# A minibinder against a PadR family transcriptional regulator

The starting design is a helical minibinder of 83 residues that lays one helix and a loop against a mostly helical patch of its target, a PadR family transcriptional regulator from Desulfurococcus. All structures and binding effects here are computed, and none has been tested by experiment.

Target sequence: MQLDEHEVARTRLLTAPSRMLVLMHLGARRKVDFIRAGLGAGTIYYNLILLEKAGLVRKSGNEYRLTSKGRKLAEALYGFLLKAKEILGDTTLQE

Starting binder: SLDFIMKLIEGKPEEGNGPKDYKEVKKKLKEGLVQAVKEFPNASDLEIAEKVEEIVAKKIPDRQKDMLEVIMIDIMYKIEQAQ

A model of the two together, with the target as the first chain:
Amino acid sequence: MQLDEHEVARTRLLTAPSRMLVLMHLGARRKVDFIRAGLGAGTIYYNLILLEKAGLVRKSGNEYRLTSKGRKLAEALYGFLLKAKEILGDTTLQE
Amino acid sequence: SLDFIMKLIEGKPEEGNGPKDYKEVKKKLKEGLVQAVKEFPNASDLEIAEKVEEIVAKKIPDRQKDMLEVIMIDIMYKIEQAQ
Repeated sequence: MQLDEHEVARTRLLTAPSRMLVLMHLGARRKVDFIRAGLGAGTIYYNLILLEKAGLVRKSGNEYRLTSKGRKLAEALYGFLLKAKEILGDTTLQE
Repeated sequence: SLDFIMKLIEGKPEEGNGPKDYKEVKKKLKEGLVQAVKEFPNASDLEIAEKVEEIVAKKIPDRQKDMLEVIMIDIMYKIEQAQ
């Protein structure tokens, strides 16, 4: 079972910064990767600042990478979403 | 060009008013759009977006440049998707 980036970007089970950590676990590195996944510009801008400040993400040039702490959290969050999808069938909780 | 790109600058209201810097950059983008359309009435939507970014980049402090960048990536991506 695997989650695609659009499912991750839209899930109501996680807040936006947690969605971004999971997207980075799946390979997102640049601002455009988050745009392609469906996140809004304001969401991306402010949460990259938050995640850097929290020590979960670091910026190198135009790329963002998970730190050791960020990687551990992103893996746990990804596992949570996989379990949630297994239990619920759909992690977006759309009406 | 003006109406379409104006809608992209405004975006969807996800959280109501957003932070002050975000509102300030969007205001300058709207003003730059009006200027770019007047100066380049026959330019494509993508060319207009490039001119808007140039105009606004000269008018914002360095701390807002990353915000401008992500907003313009979003706008240009959506212009390209619309073909």

The binder's fourth helix supplies most of the interface. Its D66 and E69 form salt bridges with target K31, while D66 and M67 lie against target Y45. Binder V70 sits among target K31, A41 and I44. Further along, I73 meets target V32, D74 meets target I35, and Y77 covers target I35 and R36. Elsewhere in the binder, loop residue E14 hydrogen-bonds to target T43, and P19 and Y22 of the second helix touch target Y46 and G42, respectively.

Each step alters the parent, meaning the best binder so far, and is compared with it.

## The loop and the far end of the fourth helix

Step 1. If N17→F is introduced into the binder, binding is predicted to improve greatly. The loop asparagine has no stable contact, whereas phenylalanine rests against target A41, G42 and Y45. Alanine and glycine leave room for a flat ring, so burying nonpolar surface there plausibly explains the gain. Binder E14 also gains a hydrogen bond to the backbone of target G42, E69 and I73 add packing against target K31 and I35, respectively, and binder Y22 leaves target G42. This variant becomes the parent.

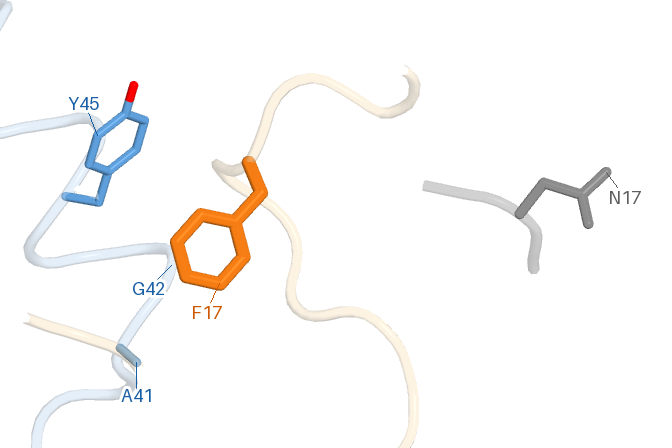
N17→F beside target A41, G42 and Y45, with the old binder laid onto the new pose, the old side chain gray, the new one orange and target residues blue. Each close-up shows one of several predicted models, with close polar atoms joined by dashes; some don't hold up in repeat predictions, and the text doesn't count them.

Step 2. The change is E14→Y, and the modeled hold on the target is neither much tighter nor much looser. Glutamate lies against target G40 and A41 and hydrogen-bonds to the backbone of A41 and G42. Tyrosine finds no lasting partner, and the binder sits differently. The contacts do not explain why this costs so little. The parent stays.

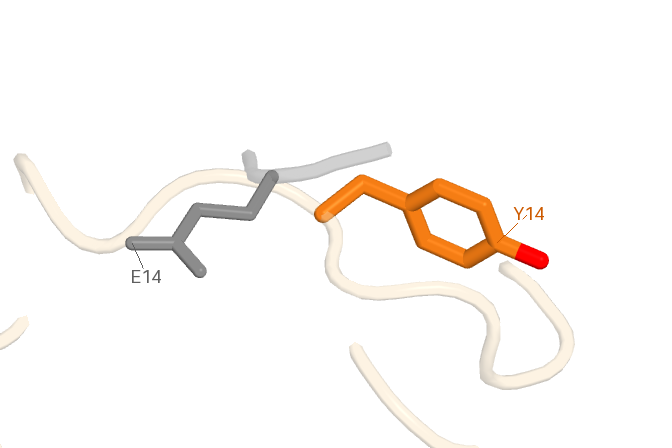
E14→Y, with the old binder laid onto the new pose and no target residue near enough to draw.

Step 3. As a result of Y77→L, much predicted affinity is lost. Tyrosine spans target I35 and R36, while the leucine variant cannot be placed on the target with confidence. A broad ring can lie along both a branched hydrocarbon and an arginine, and leucine may be too small to do so. Y77 is retained.

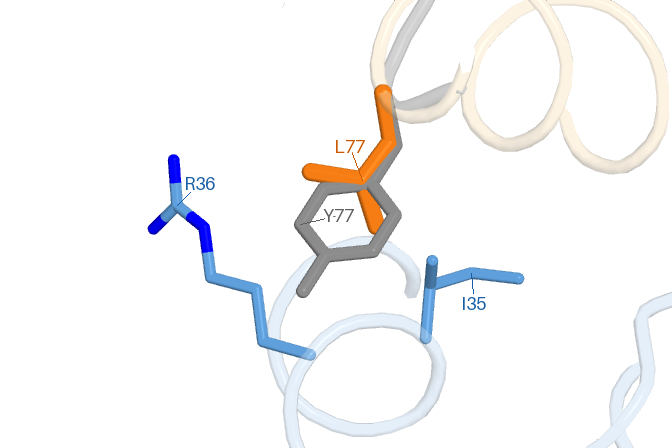
Y77→L near target I35 and R36, with the variant laid onto the parent's pose.

Step 4. The prediction for G18→P is favorable. Glycine makes no consistent contact, but proline reaches target Y45. Proline rings stack well on aromatic faces and also restrict the backbone, so both packing and a stiffer loop may contribute. P18 joins F17 in the new parent.

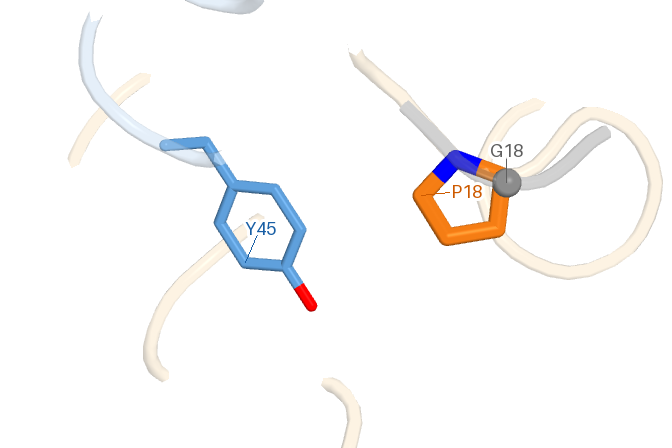
G18→P beside target Y45.

Step 5. Introducing E14→L sharply decreases predicted affinity. In this parent, glutamate only grazes target G40, A41 and G42. Leucine holds no contact, and the binder shifts to another pose. Such light contacts hardly account for so large a loss. The change is dropped.

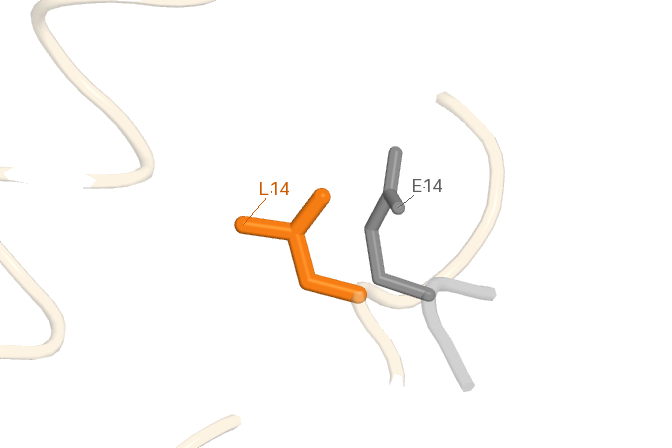
E14→L, with the old binder laid onto the new pose and no target residue in drawing range.

## The fourth helix around target K31

Step 6. If D66→G is introduced, binding is expected to weaken greatly. Aspartate now forms salt bridges with target K31 and K59, and with glycine no reliable pose emerges. The missing negative charge is a likely cause, although glycine can also destabilize a helix. The parent keeps D66.

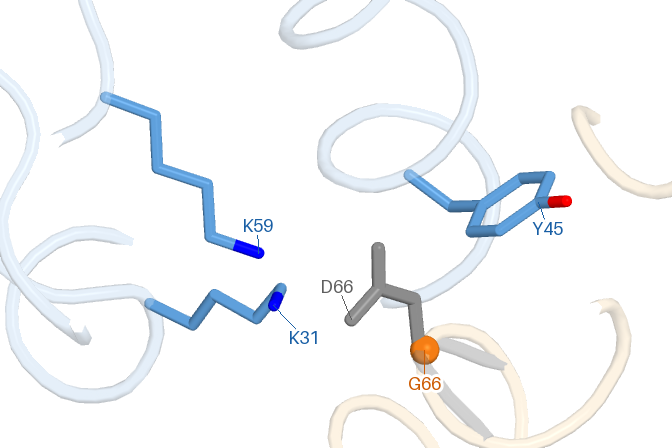
D66→G near target K31, Y45 and K59, with the variant laid onto the parent's pose.

Step 7. The change is I73→E, and the predicted hold is looser. Isoleucine contacts target V32 and I35, while glutamate keeps only V32. A carboxylate probably suits this nonpolar patch poorly, and new packing between binder D66 and target K31 does not make up the difference. I73 stays.

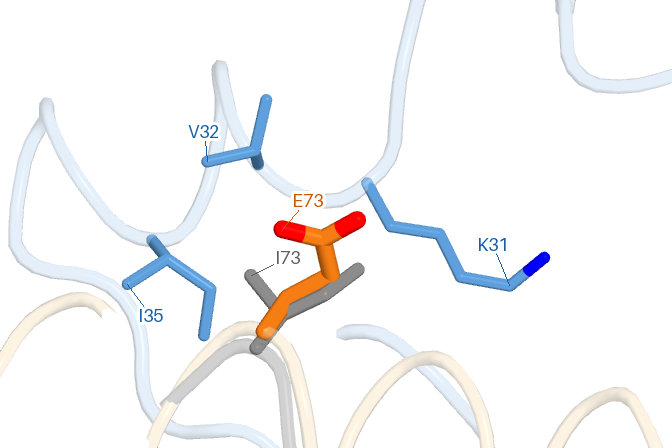
I73→E beside target K31, V32 and I35.

Step 8. As a result of V70→Y, computed affinity falls. Valine nestles among target K31, A41, I44 and Y45. Tyrosine retains only Y45, in an altered pose, which suggests that its long, rigid side chain does not fit the same space. The parent is unchanged.

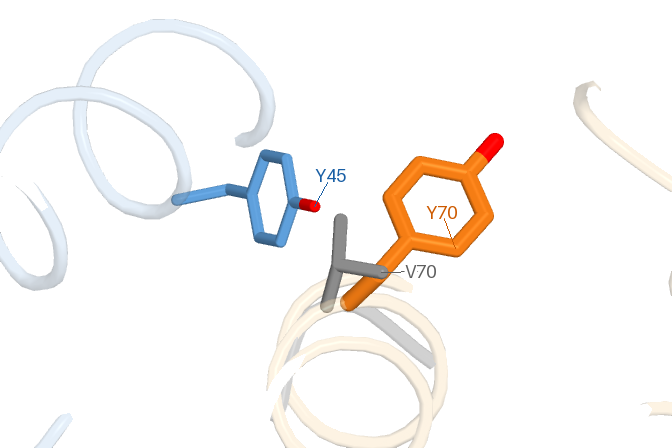
V70→Y beside target Y45, with the old binder laid onto the new pose.

Step 9. For D66→L, the predicted effect on binding is strongly unfavorable. The salt bridges to target K31 and K59 vanish, and the binder moves so that leucine meets target I49. Leucine is a good helix former, so this loss points toward charge as what matters here. The variant is set aside.

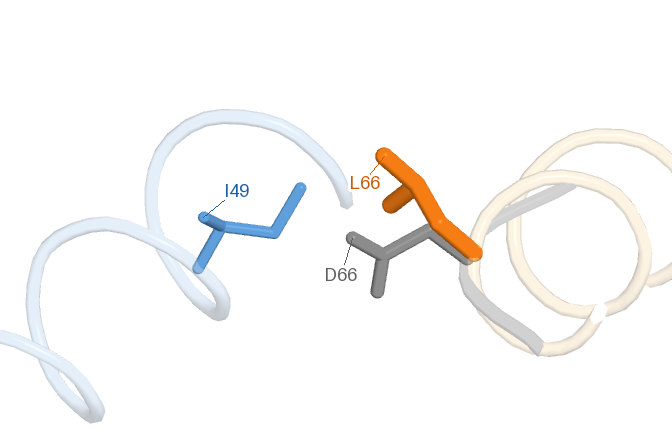
D66→L beside target I49, with the old binder laid onto the new pose.

## The loop and helix around target Y45

Step 10. Introducing E15→H, P18→G and I73→M together greatly decreases predicted affinity. In the parent, the E15 backbone hydrogen-bonds to that of target T43, P18 rests on target Y45, and I73 covers target V32 and I35. The variant has no dependable placement. Reversing step 4 probably contributes, but the three effects cannot be separated. None of the changes is kept.

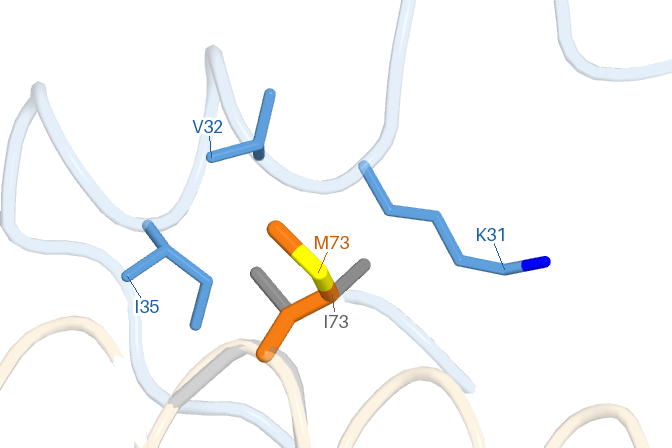
I73→M near target K31, V32 and I35, with the variant laid onto the parent's pose.

Step 11. If G16→T is introduced, modeled binding becomes far weaker. Glycine brushes target G42, Y45 and Y46, and threonine brushes G42, T43 and Y46, so the contacts reveal little. The loop may need backbone angles that are easy for glycine and difficult for a beta-branched residue. G16 remains.

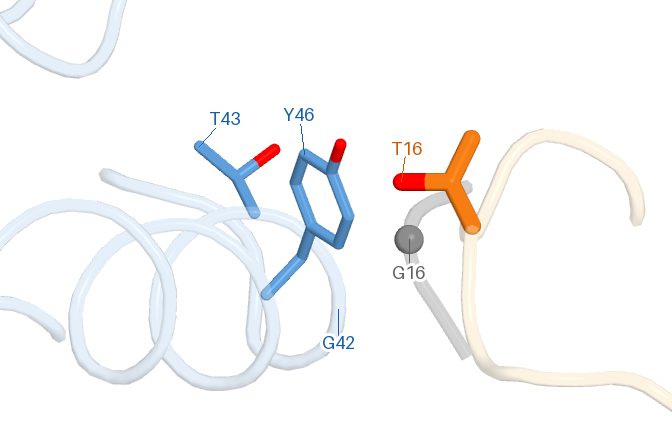
G16→T beside target G42, T43 and Y46.

Step 12. The change is M67→W, and the expected hold is much looser. Methionine lies against target Y45, whereas tryptophan has no stable contact and the pose changes. A slender, flexible chain can presumably fit beside that tyrosine where a bulky indole cannot. The parent keeps M67.

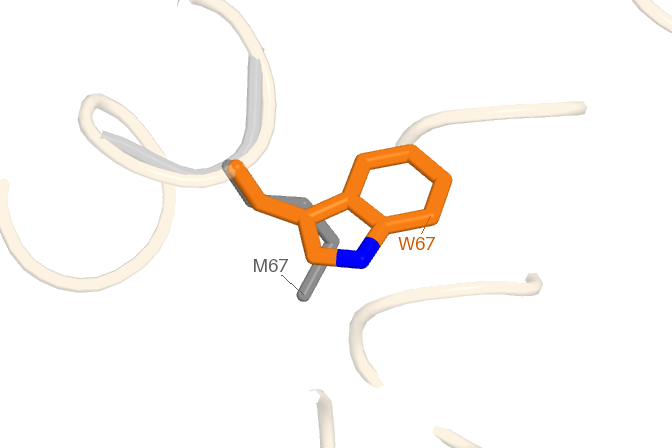
M67→W, with the old binder laid onto the new pose and no target residue close enough to show.

Step 13. As a result of E15→N, predicted affinity is essentially neither gained nor lost. The backbone hydrogen bond to target T43 gives way to glancing contact with target G42 and T43. Since the parent's bond uses the main chain, the glutamate side chain may matter little. The parent stays.

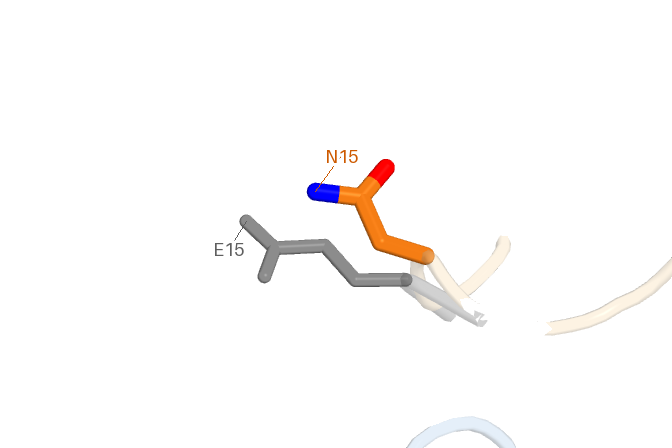
E15→N, with no target residue near enough to draw.

Step 14. The computed effect of E14→V is unfavorable. Glutamate's faint contacts with target G40, A41 and G42 disappear, and the binder is repositioned. Tyrosine, leucine and valine all lose contact and alter the pose, yet tyrosine is tolerated in an earlier parent, so no simple rule follows from the contacts. E14 is retained.

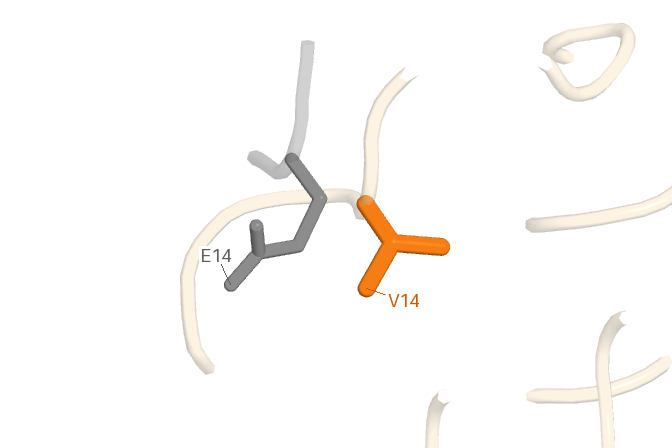
E14→V, with the old binder laid onto the new pose and no target residue in drawing range.

## The helix face opposite target K31 and I44

Step 15. Introducing V70→F greatly decreases modeled affinity. Phenylalanine keeps valine's contacts with target K31, I44 and Y45 and trades A41 for L48, while binder I73 loses target I35. The ring may wedge the helix away from its other partners. Taken with step 8, this argues against aromatic bulk here, and the change is dropped.

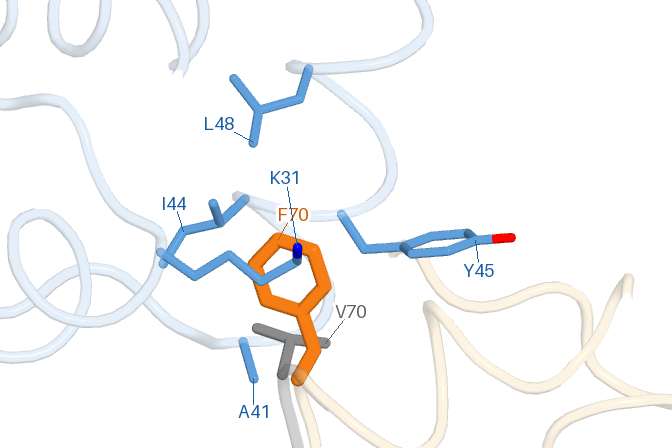
V70→F among target K31, A41, I44, Y45 and L48.

Step 16. If D66→V is introduced, binding is predicted to weaken severely. The salt bridges to target K31 and K59 are lost, and valine merely skims target Y45 in a different pose. Three uncharged replacements of differing shape now fare alike, supporting a need for the carboxylate. D66 stays.

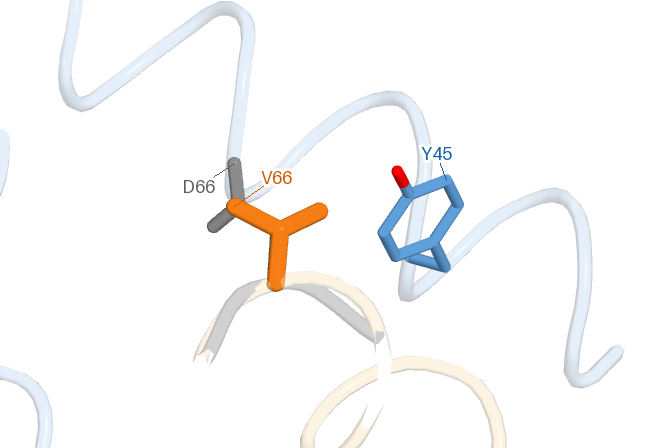
D66→V beside target Y45, with the old binder laid onto the new pose.

Step 17. The changes are F4→L, K12→Q and V70→L, and the predicted hold is tighter. Position 4, in the first helix, has no lasting target contact before or after. Q12 lightly touches target A41, where lysine had no steady partner. L70 keeps target K31, I44 and Y45 but not A41. Binder D66 adds packing against target K31, and binder D74 loses target A41. Leucine may fill the site without a ring's rigidity, although no single change can be credited. All three are carried forward.

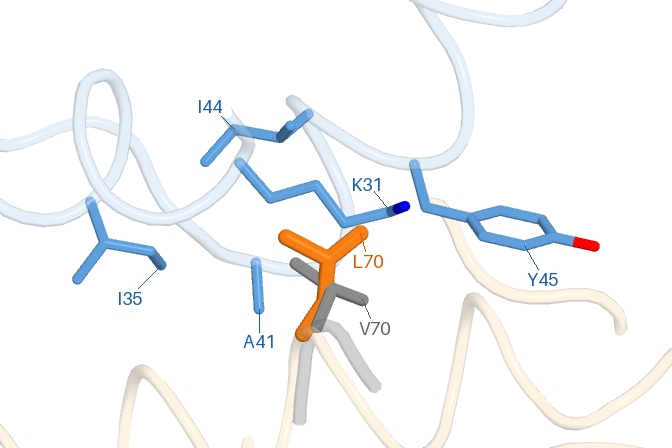
V70→L among target K31, I35, A41, I44 and Y45.

## The interface as a whole

The best design in the series is that of step 17. It carries F4→L, K12→Q, N17→F, G18→P and V70→L, has a confidently modeled interface, and is predicted to bind far better than the start.

Final binder: SLDLIMKLIEGQPEEGFPPKDYKEVKKKLKEGLVQAVKEFPNASDLEIAEKVEEIVAKKIPDRQKDMLELIMIDIMYKIEQAQ

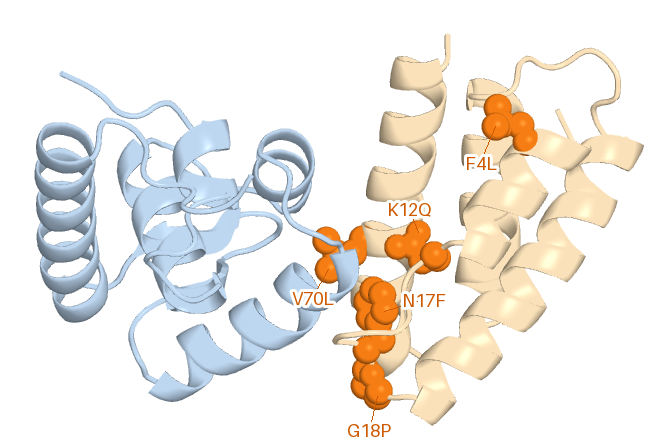
The final complex, with the target pale blue, the binder pale orange and side chains that differ from the start as orange spheres.

The predictions favor a binder that surrounds target Y45 from both loop and helix. In the loop, they favor phenylalanine at 17 over target A41, G42 and Y45, flanked by glycine at 16 and proline at 18. On the helix, they favor aspartate at 66 for target K31 and K59, flexible methionine at 67, an aliphatic residue at 70, nonpolar isoleucine at 73 for target V32 and I35, and tyrosine at 77 for target I35 and R36. Binder E69 and D74 also make contact but are never varied.

The same predictions advise against removing the charge at 66, adding one at 73, placing aromatic bulk at 67 or 70, shrinking 77 to leucine, or putting threonine at 16 or an aliphatic side chain at 14.